Mutating a helical minibinder against a zinc/iron-chelating domain-containing protein

The target was a zinc/iron-chelating domain-containing protein from Pseudomonadota.

Target sequence: MSMHRPRAIADPHDPPQRRPRMLHRRQPLRFECTQCGRCCTGGGDYYVFVNDAEAEQIHRHLGLSQSWFRRRYLARTASGERVLASHSDGRCTFLEDDGRCRVYDARPTQCQTYPFWPELLRGATAWEKERRRCEGIGHGPIVPVARIDAALALFKEPDAG

Starting binder sequence: SEEEIREVEKRMDELQREFDREFVRYFEQIRNAKSKEEKRRLKKELRDMEKEFDREFYKLIDRYAELRRQLQ

Co-folded model of the target and the binder:
């Protein structure tokens, strides 16, 4: 795991850290998901973290029992964190050949809030680097600051369900 | 019926066990490969096998989900 995306999420009981200098407060940001699938191909160093509520959301969407879902579609990192399973080449287990996500309507919070993560909004360099990967970054409508703040709040203090 | 659900679960278990055996065989071959070209070829074969398994497993999942709805 040479590059990983650990949670930028602080302890859910800590008060939020104020970061008034985040990119979305300095300039308008455009985004529209094209379902290109590139955010799901993180090269083996990318994990999608899931909590119990998110896992339940996904297996209900699939119509699969909790036990089969855990057996087939969940894994743990070396430090014991629960993540979605990946194929041997690092692709997310739910990425289809055409770039679509099989469970798009039931995506965990991490995927729903992309690309509005603290790590990506820390400055223009991180944002532009991610733009080279994701077709939707820099395109589509301007995303209101309030929507970006809501996404950041979910990422930092996820609802347990 | 409950019998049909048990049959699908049995098939899902058999398919998962088959995948696990083949994955271990590929993993060992990749670890022991003598050249970068051989390793790359084996990794591609493993990816192709993973895709085939996904397709078969989704067919079983869809059938499982349908049978479960019929019981409710």
């Amino acid at each position: 795991m040479s590059m990983h995306r650990p949670r930028a999420i602080a302890d859910p009981h800590d008060p939020p850290q104020r970061r008034p200098r985040m990119l979305h407060r300095r300039q308008p940001l455009r985004f529209e998901c094209t379902q290109c699938g590139r955010c799901c191909t993180g090269g083996g160093d990318y994990y999608v973290f899931v909590n119990d509520a998110e896992a339940e959301q996904i297996h209900r969407h699939l119509g699969l029992s909790q036990s089969w879902f855990r057996r087939r579609y969940l894994a743990r990192t070396a430090s014991g964190e629960r993540v979605l399973a990946s194929h041997s080449d690092g692709r997310c287990t739910f990425l289809e050949d055409d770039g679509r996500c099989r469970v798009y309507d039931a995506r965990p919070t991490q995927c729903q809030t992309y690309p509005f993560w603290p790590e990506l909004l820390r400055g223009a360099t991180a944002w532009e680097k991610e733009r080279r990967r994701c077709e939707g970054i820099g395109h589509g409508p301007i995303v209101p600051v309030a929507r970006i703040d809501a996404a950041l709040a979910l990422f930092k203090e996820p609802d347990a369900g | 019926s409950e019998e049909e659900i048990r049959e699908v679960e049995k098939r899902m278990d058999e398919l998962q066990r088959e995948f696990d055996r083949e994955f271990v065989r590929y993993f060992e071959q990749i670890r022991n490969a003598k050249s970068k070209e051989e390793k790359r070829r084996l990794k591609k074969e493993l990816r192709d096998m993973e895709k085939e398994f996904d397709r078969e497993f989704y067919k079983l999942i869809d059938r499982y989900a349908e049978l479960r709805r019929q019981l409710q």

All structures and binding effects described here are model predictions, and experiments might show something different.

Round 1. D13F/E50D/D54E/A65I was predicted to be strongly deleterious relative to the starting design, the first incumbent. Binder Asp13 and Asp54 had formed salt bridges with target Arg71 and Arg72, Glu50 had hydrogen-bonded to target Ser88, and Ala65 had rested against target Gly63. The mutations removed one charge, altered the reach of two others and enlarged a small side chain. The variant could not be placed reliably on the target, and no single mutation could be blamed.

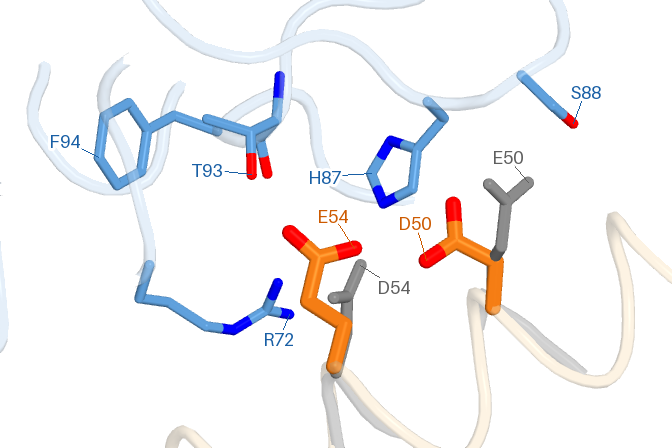
E50D and D54E overlaid on the incumbent's pose near target Arg72, His87 and Ser88, with old side chains in gray, new ones in orange and target residues in blue. Dashes in these pictures mark polar contacts in a single prediction; a bond that most other predictions lack is treated as absent in the text.

Round 2. With F57Q, predicted affinity was much lower. Phe57, on the binder's second helix, had packed against both Trp68 and Arg72 of the target, whereas glutamine retained only Trp68. An aromatic ring offers a broad face to an indole or an arginine side chain, which a flexible amide probably could not replace. A new hydrogen bond from binder Asp13 to target Trp68 did not compensate.

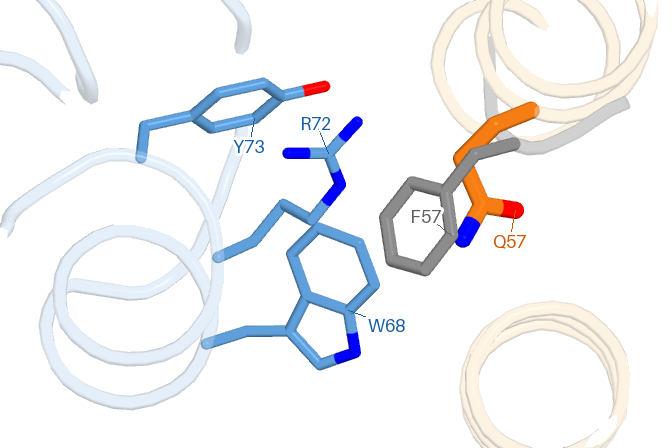
F57Q beside target Trp68, Arg72 and Tyr73.

Round 3. The modelled interface deteriorated severely with E50P/F53M/R55M/Y64A, and no dependable pose emerged. In the incumbent, binder Glu50 engaged target His87 and Ser88, Phe53 lay against target Arg72, Arg55 grazed target Asp97, and Tyr64 covered target Leu64. Proline cannot reproduce a carboxylate's hydrogen bonds and tends to disrupt helices, making E50P a plausible but unproven culprit.

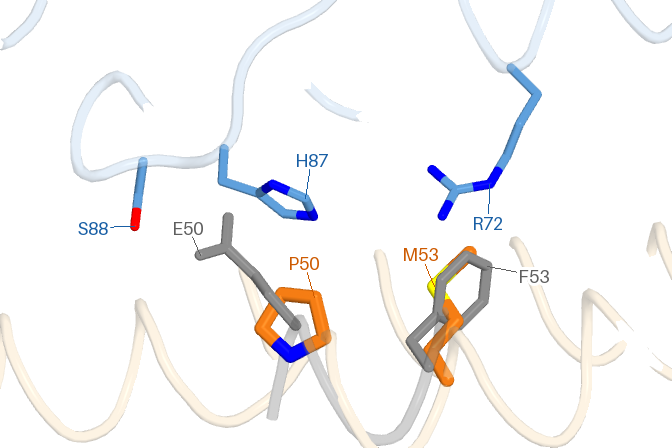
E50P and F53M superimposed on the incumbent's pose, with target Arg72, His87 and Ser88.

Round 4. E9D/D13L/F53M/F57I was predicted to impair binding greatly. Binder Glu9 had only brushed target Trp68, but Asp13 had paired with target Arg71, and both phenylalanines had packed against target Arg72. The variant's contacts were too uncertain to read. Losing the ring at binder position 57 may again have mattered, although the other mutations obscured its share.

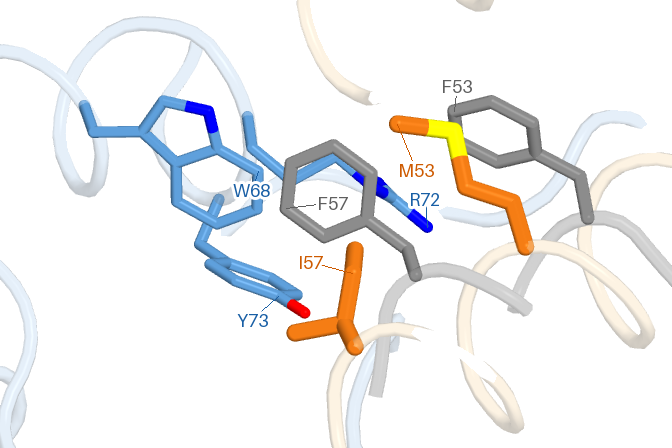
F57I and F53M near target Trp68, Arg72 and Tyr73.

Round 5. The E9L/D13K/D54E/Y58R variant was predicted to bind far worse, and its position on the target was unresolved. It put positive charges at binder position 13, formerly paired with target Arg71, and at position 58, formerly packed against target Arg102. Repulsion from these arginines was a reasonable inference, but the changes at binder Glu9 and Asp54 could also have contributed.

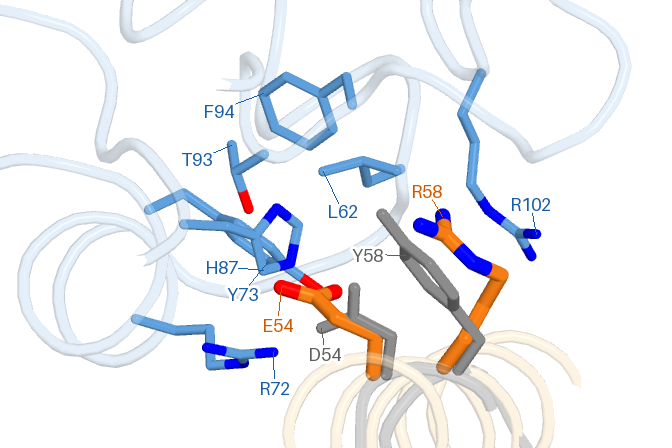
D54E and Y58R laid onto the incumbent's pose, among target Arg72, Tyr73, His87 and Arg102.

Round 6. D54E alone was predicted to be deleterious. Asp54, midway along the binder's second helix, had combined a salt bridge to target Arg72 with a hydrogen bond to target His87. Glutamate kept the salt bridge but hydrogen-bonded to target Tyr73 instead. Since the charge was unchanged, the extra methylene presumably fitted this site less well.

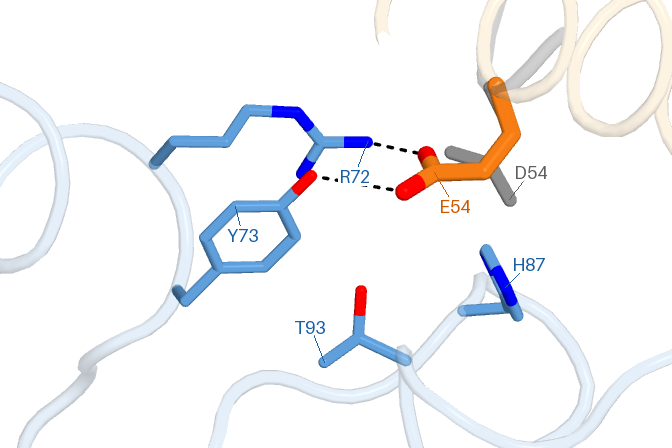
D54E with target Arg72, Tyr73, His87 and Thr93.

Round 7. Predicted affinity fell sharply with D13S/F23L/D54Y/Y64W, which yielded no trustworthy pose. The binder gave up the aspartates that had paired with target Arg71 and Arg72, and position 54 received a bulky ring where even glutamate had been unfavorable. Binder Phe23, at the fringe of target Ser88, and Tyr64, against target Leu64, changed too, so the cause could not be isolated.

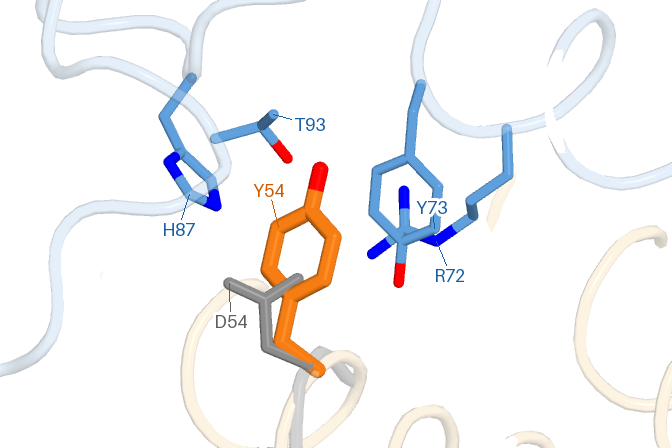
D54Y overlaid on the incumbent's pose near target Arg72, Tyr73 and His87.

Round 8. E50D/K51E/Y58F/A65I was predicted to be highly deleterious. It shortened the binder's link to target Ser88, reversed the charge that had paired with target Asp97, removed a hydroxyl near target Arg102 and added bulk beside target Gly63. No reliable arrangement of the complex was found. E50D and A65I had also appeared together in round 1, which cast suspicion on the pair without separating them.

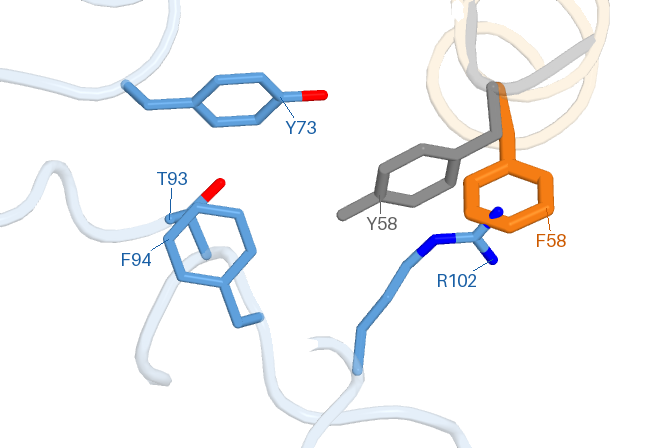
Y58F superimposed on the incumbent's pose, with target Tyr73, Thr93, Phe94 and Arg102.

Round 9. With R11E/F27K/Y58N/I61V, the modelled interface improved, and this variant became the incumbent. Binder Tyr58 had simply packed against target Arg102, whereas Asn58 kept that contact and hydrogen-bonded to both Tyr73 and Arg102 of the target. Binder Val61 still touched target Leu64 but no longer reached target Tyr73, and the salt bridge from binder Lys51 to target Asp97 disappeared. Binder positions 11 and 27 had no persistent target contact before or after. A compact amide, able to donate and accept hydrogen bonds, offered an attractive explanation, though Y58N was never tested alone.

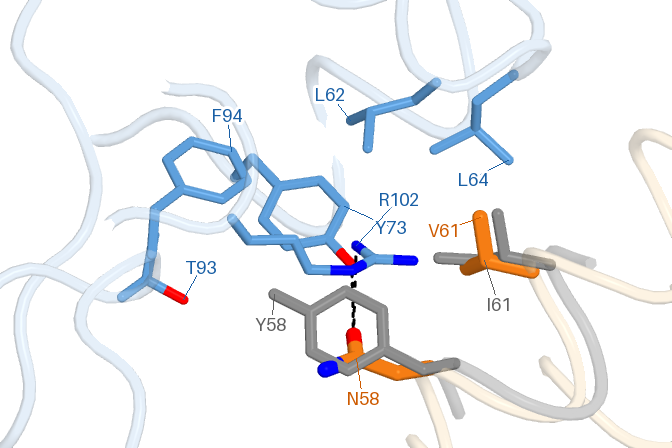
Y58N and I61V among target Leu64, Tyr73 and Arg102.

Round 10. Q16M was predicted to improve binding and was carried forward into a new incumbent. On the binder's first helix, Gln16 had packed only against target Arg71. Methionine reached target Trp68 and Arg72 as well, and the bridge between binder Lys51 and target Asp97 returned. A flexible nonpolar side chain probably suited the surface formed by the indole and the hydrocarbon stems of the arginines.

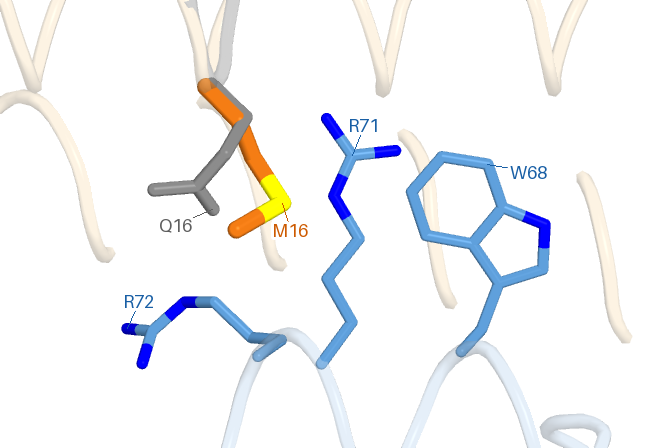
Q16M beside target Trp68, Arg71 and Arg72.

Round 11. The M12K variant was predicted to bind much worse. Like the methionine it replaced on the first helix, lysine packed against target Trp68, but the surrounding contacts shifted. Binder Met16 lost its packing on that ring and Glu9 its hydrogen bond to it, while binder Val8 and Val61 came into contact with it. Relief of a like-charge approach between binder Arg17 and target Arg71 was not enough to offset the loss. The added charge likely disturbed the nonpolar cluster around the tryptophan.

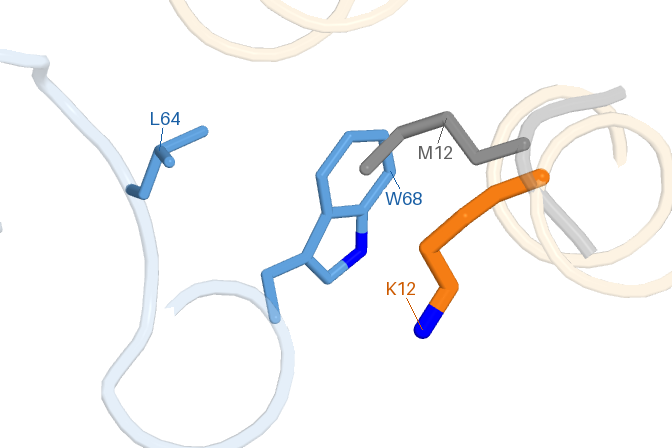
M12K near target Leu64 and Trp68.

Round 12. D20A was predicted to be neutral, and the incumbent stayed. Neither aspartate nor alanine at this first-helix position made a lasting contact with the target. The salt bridge from binder Lys51 to target Asp97 was lost at no evident cost, suggesting that it contributed little.

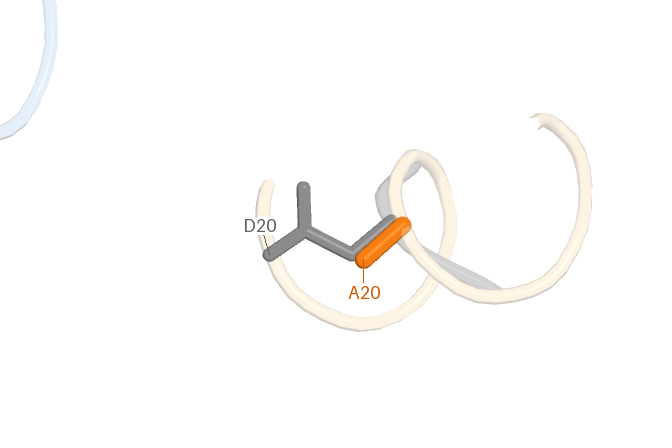
D20A, with no target residue close enough to be drawn.

Round 13. Predicted affinity was essentially unchanged by E9L, which was not retained. In the incumbent, binder Glu9 both packed against and hydrogen-bonded to target Trp68; leucine kept only the packing. Binder Asp13 gained contact with that ring and Tyr64 lost it, while binder Ala65 parted from target Gly63 and Lys51 from target Asp97. The hydrogen bond therefore seemed dispensable, at least when a nonpolar side chain took its place.

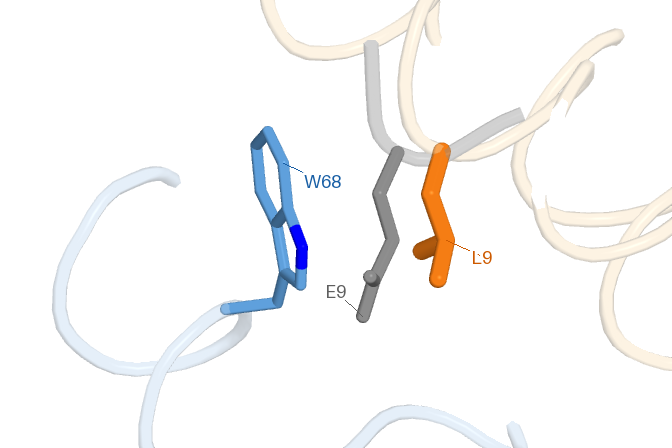
E9L beside target Trp68.

Round 14. E50K was predicted to impair binding severely. Glu50, on the binder's second helix, had packed against target His87 and Ser88 and hydrogen-bonded to both the side chain and backbone of that serine. With lysine, no credible pose remained. An ammonium group cannot accept hydrogen bonds, so the loss of this anchor was a likely cause. The aspartate and proline variants in earlier rounds were consistent with a need for both the carboxylate and its reach.

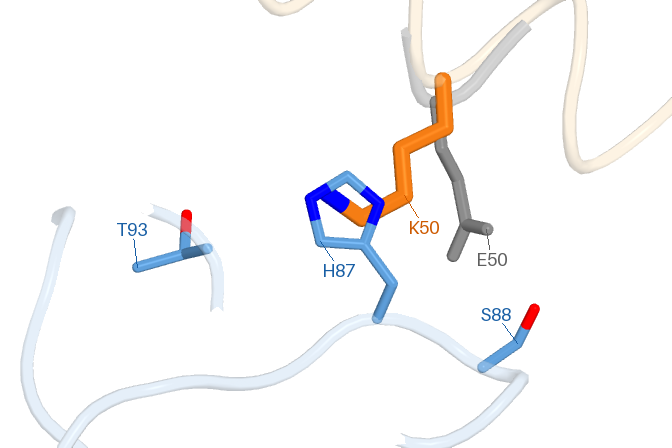
E50K laid onto the incumbent's pose near target His87, Ser88 and Thr93.

Round 15. F53P left predicted binding about the same and was not adopted. Binder Phe53 had packed against target Arg72, whereas proline had no stable target contact. Binder Asp54 also lost its hydrogen bond to target His87, and Lys51 its bridge to target Asp97. The contacts did not explain this tolerance, which was surprising for a proline within a helix. It did suggest that losing the His87 bond was not the whole explanation for round 6.

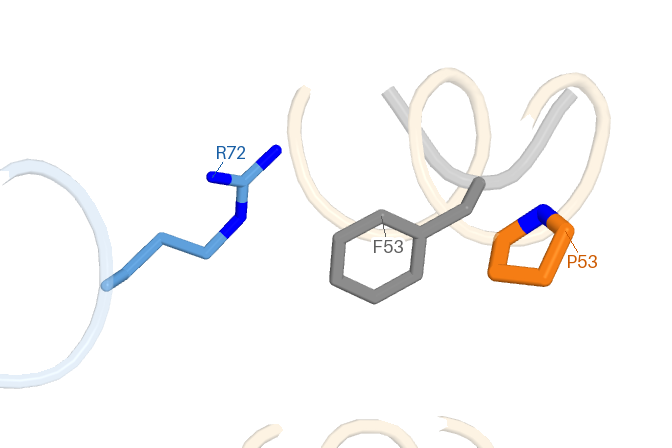
F53P beside target Arg72.

Round 16. K39V was predicted to have no appreciable effect, leaving the incumbent in place. Position 39, early in the binder's second helix, lay away from the target with either side chain. The bridge from binder Lys51 to target Asp97 again vanished without a clear penalty.

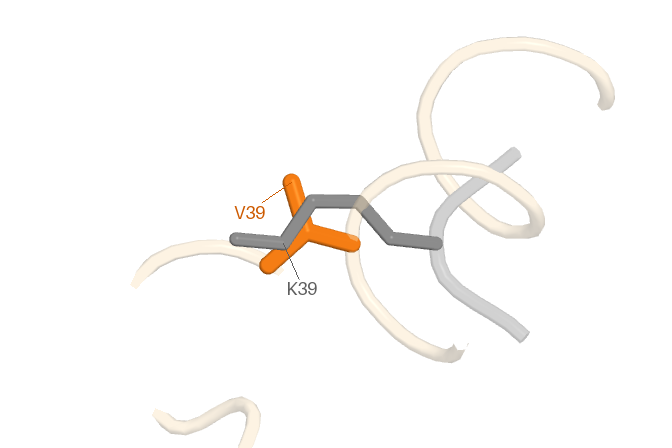
K39V, with no target residue near enough to be shown.

The best design overall was the incumbent from round 10, carrying R11E/Q16M/F27K/Y58N/I61V. It had a confidently modelled interface and was predicted to bind far better than the starting design.

Final binder sequence: SEEEIREVEKEMDELMREFDREFVRYKEQIRNAKSKEEKRRLKKELRDMEKEFDREFNKLVDRYAELRRQLQ

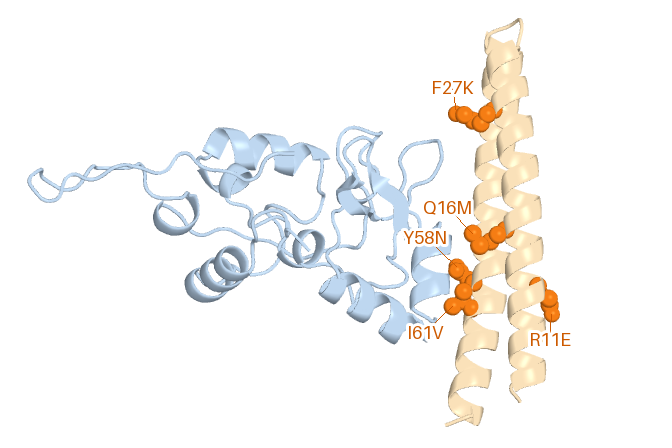
The whole final complex, with the target in pale blue, the binder in pale orange and side chains that differ from the start as orange spheres.

The predictions favored a binder that covered target Trp68 and the adjoining Arg71 and Arg72 with nonpolar side chains: methionine at binder positions 12 and 16, and phenylalanine at 57. They also favored acids of the appropriate length, with binder Glu50 reaching target Ser88 and the shorter Asp54 pairing with target Arg72. A compact hydrogen-bonding residue at binder position 58, facing target Tyr73 and Arg102, appeared useful, although it arrived with other mutations. Binder Asp13 and Asp62 supplied salt bridges to target Arg71 and Arg102, but their individual worth was not established.

Binder positions 9, 20, 39 and 53 tolerated the single substitutions tried, and the bridge from binder Lys51 to target Asp97 appeared optional. The predictions argued most clearly against lysine at binder positions 12 or 50, a polar amide in place of the ring at 57, and a longer acid at 54.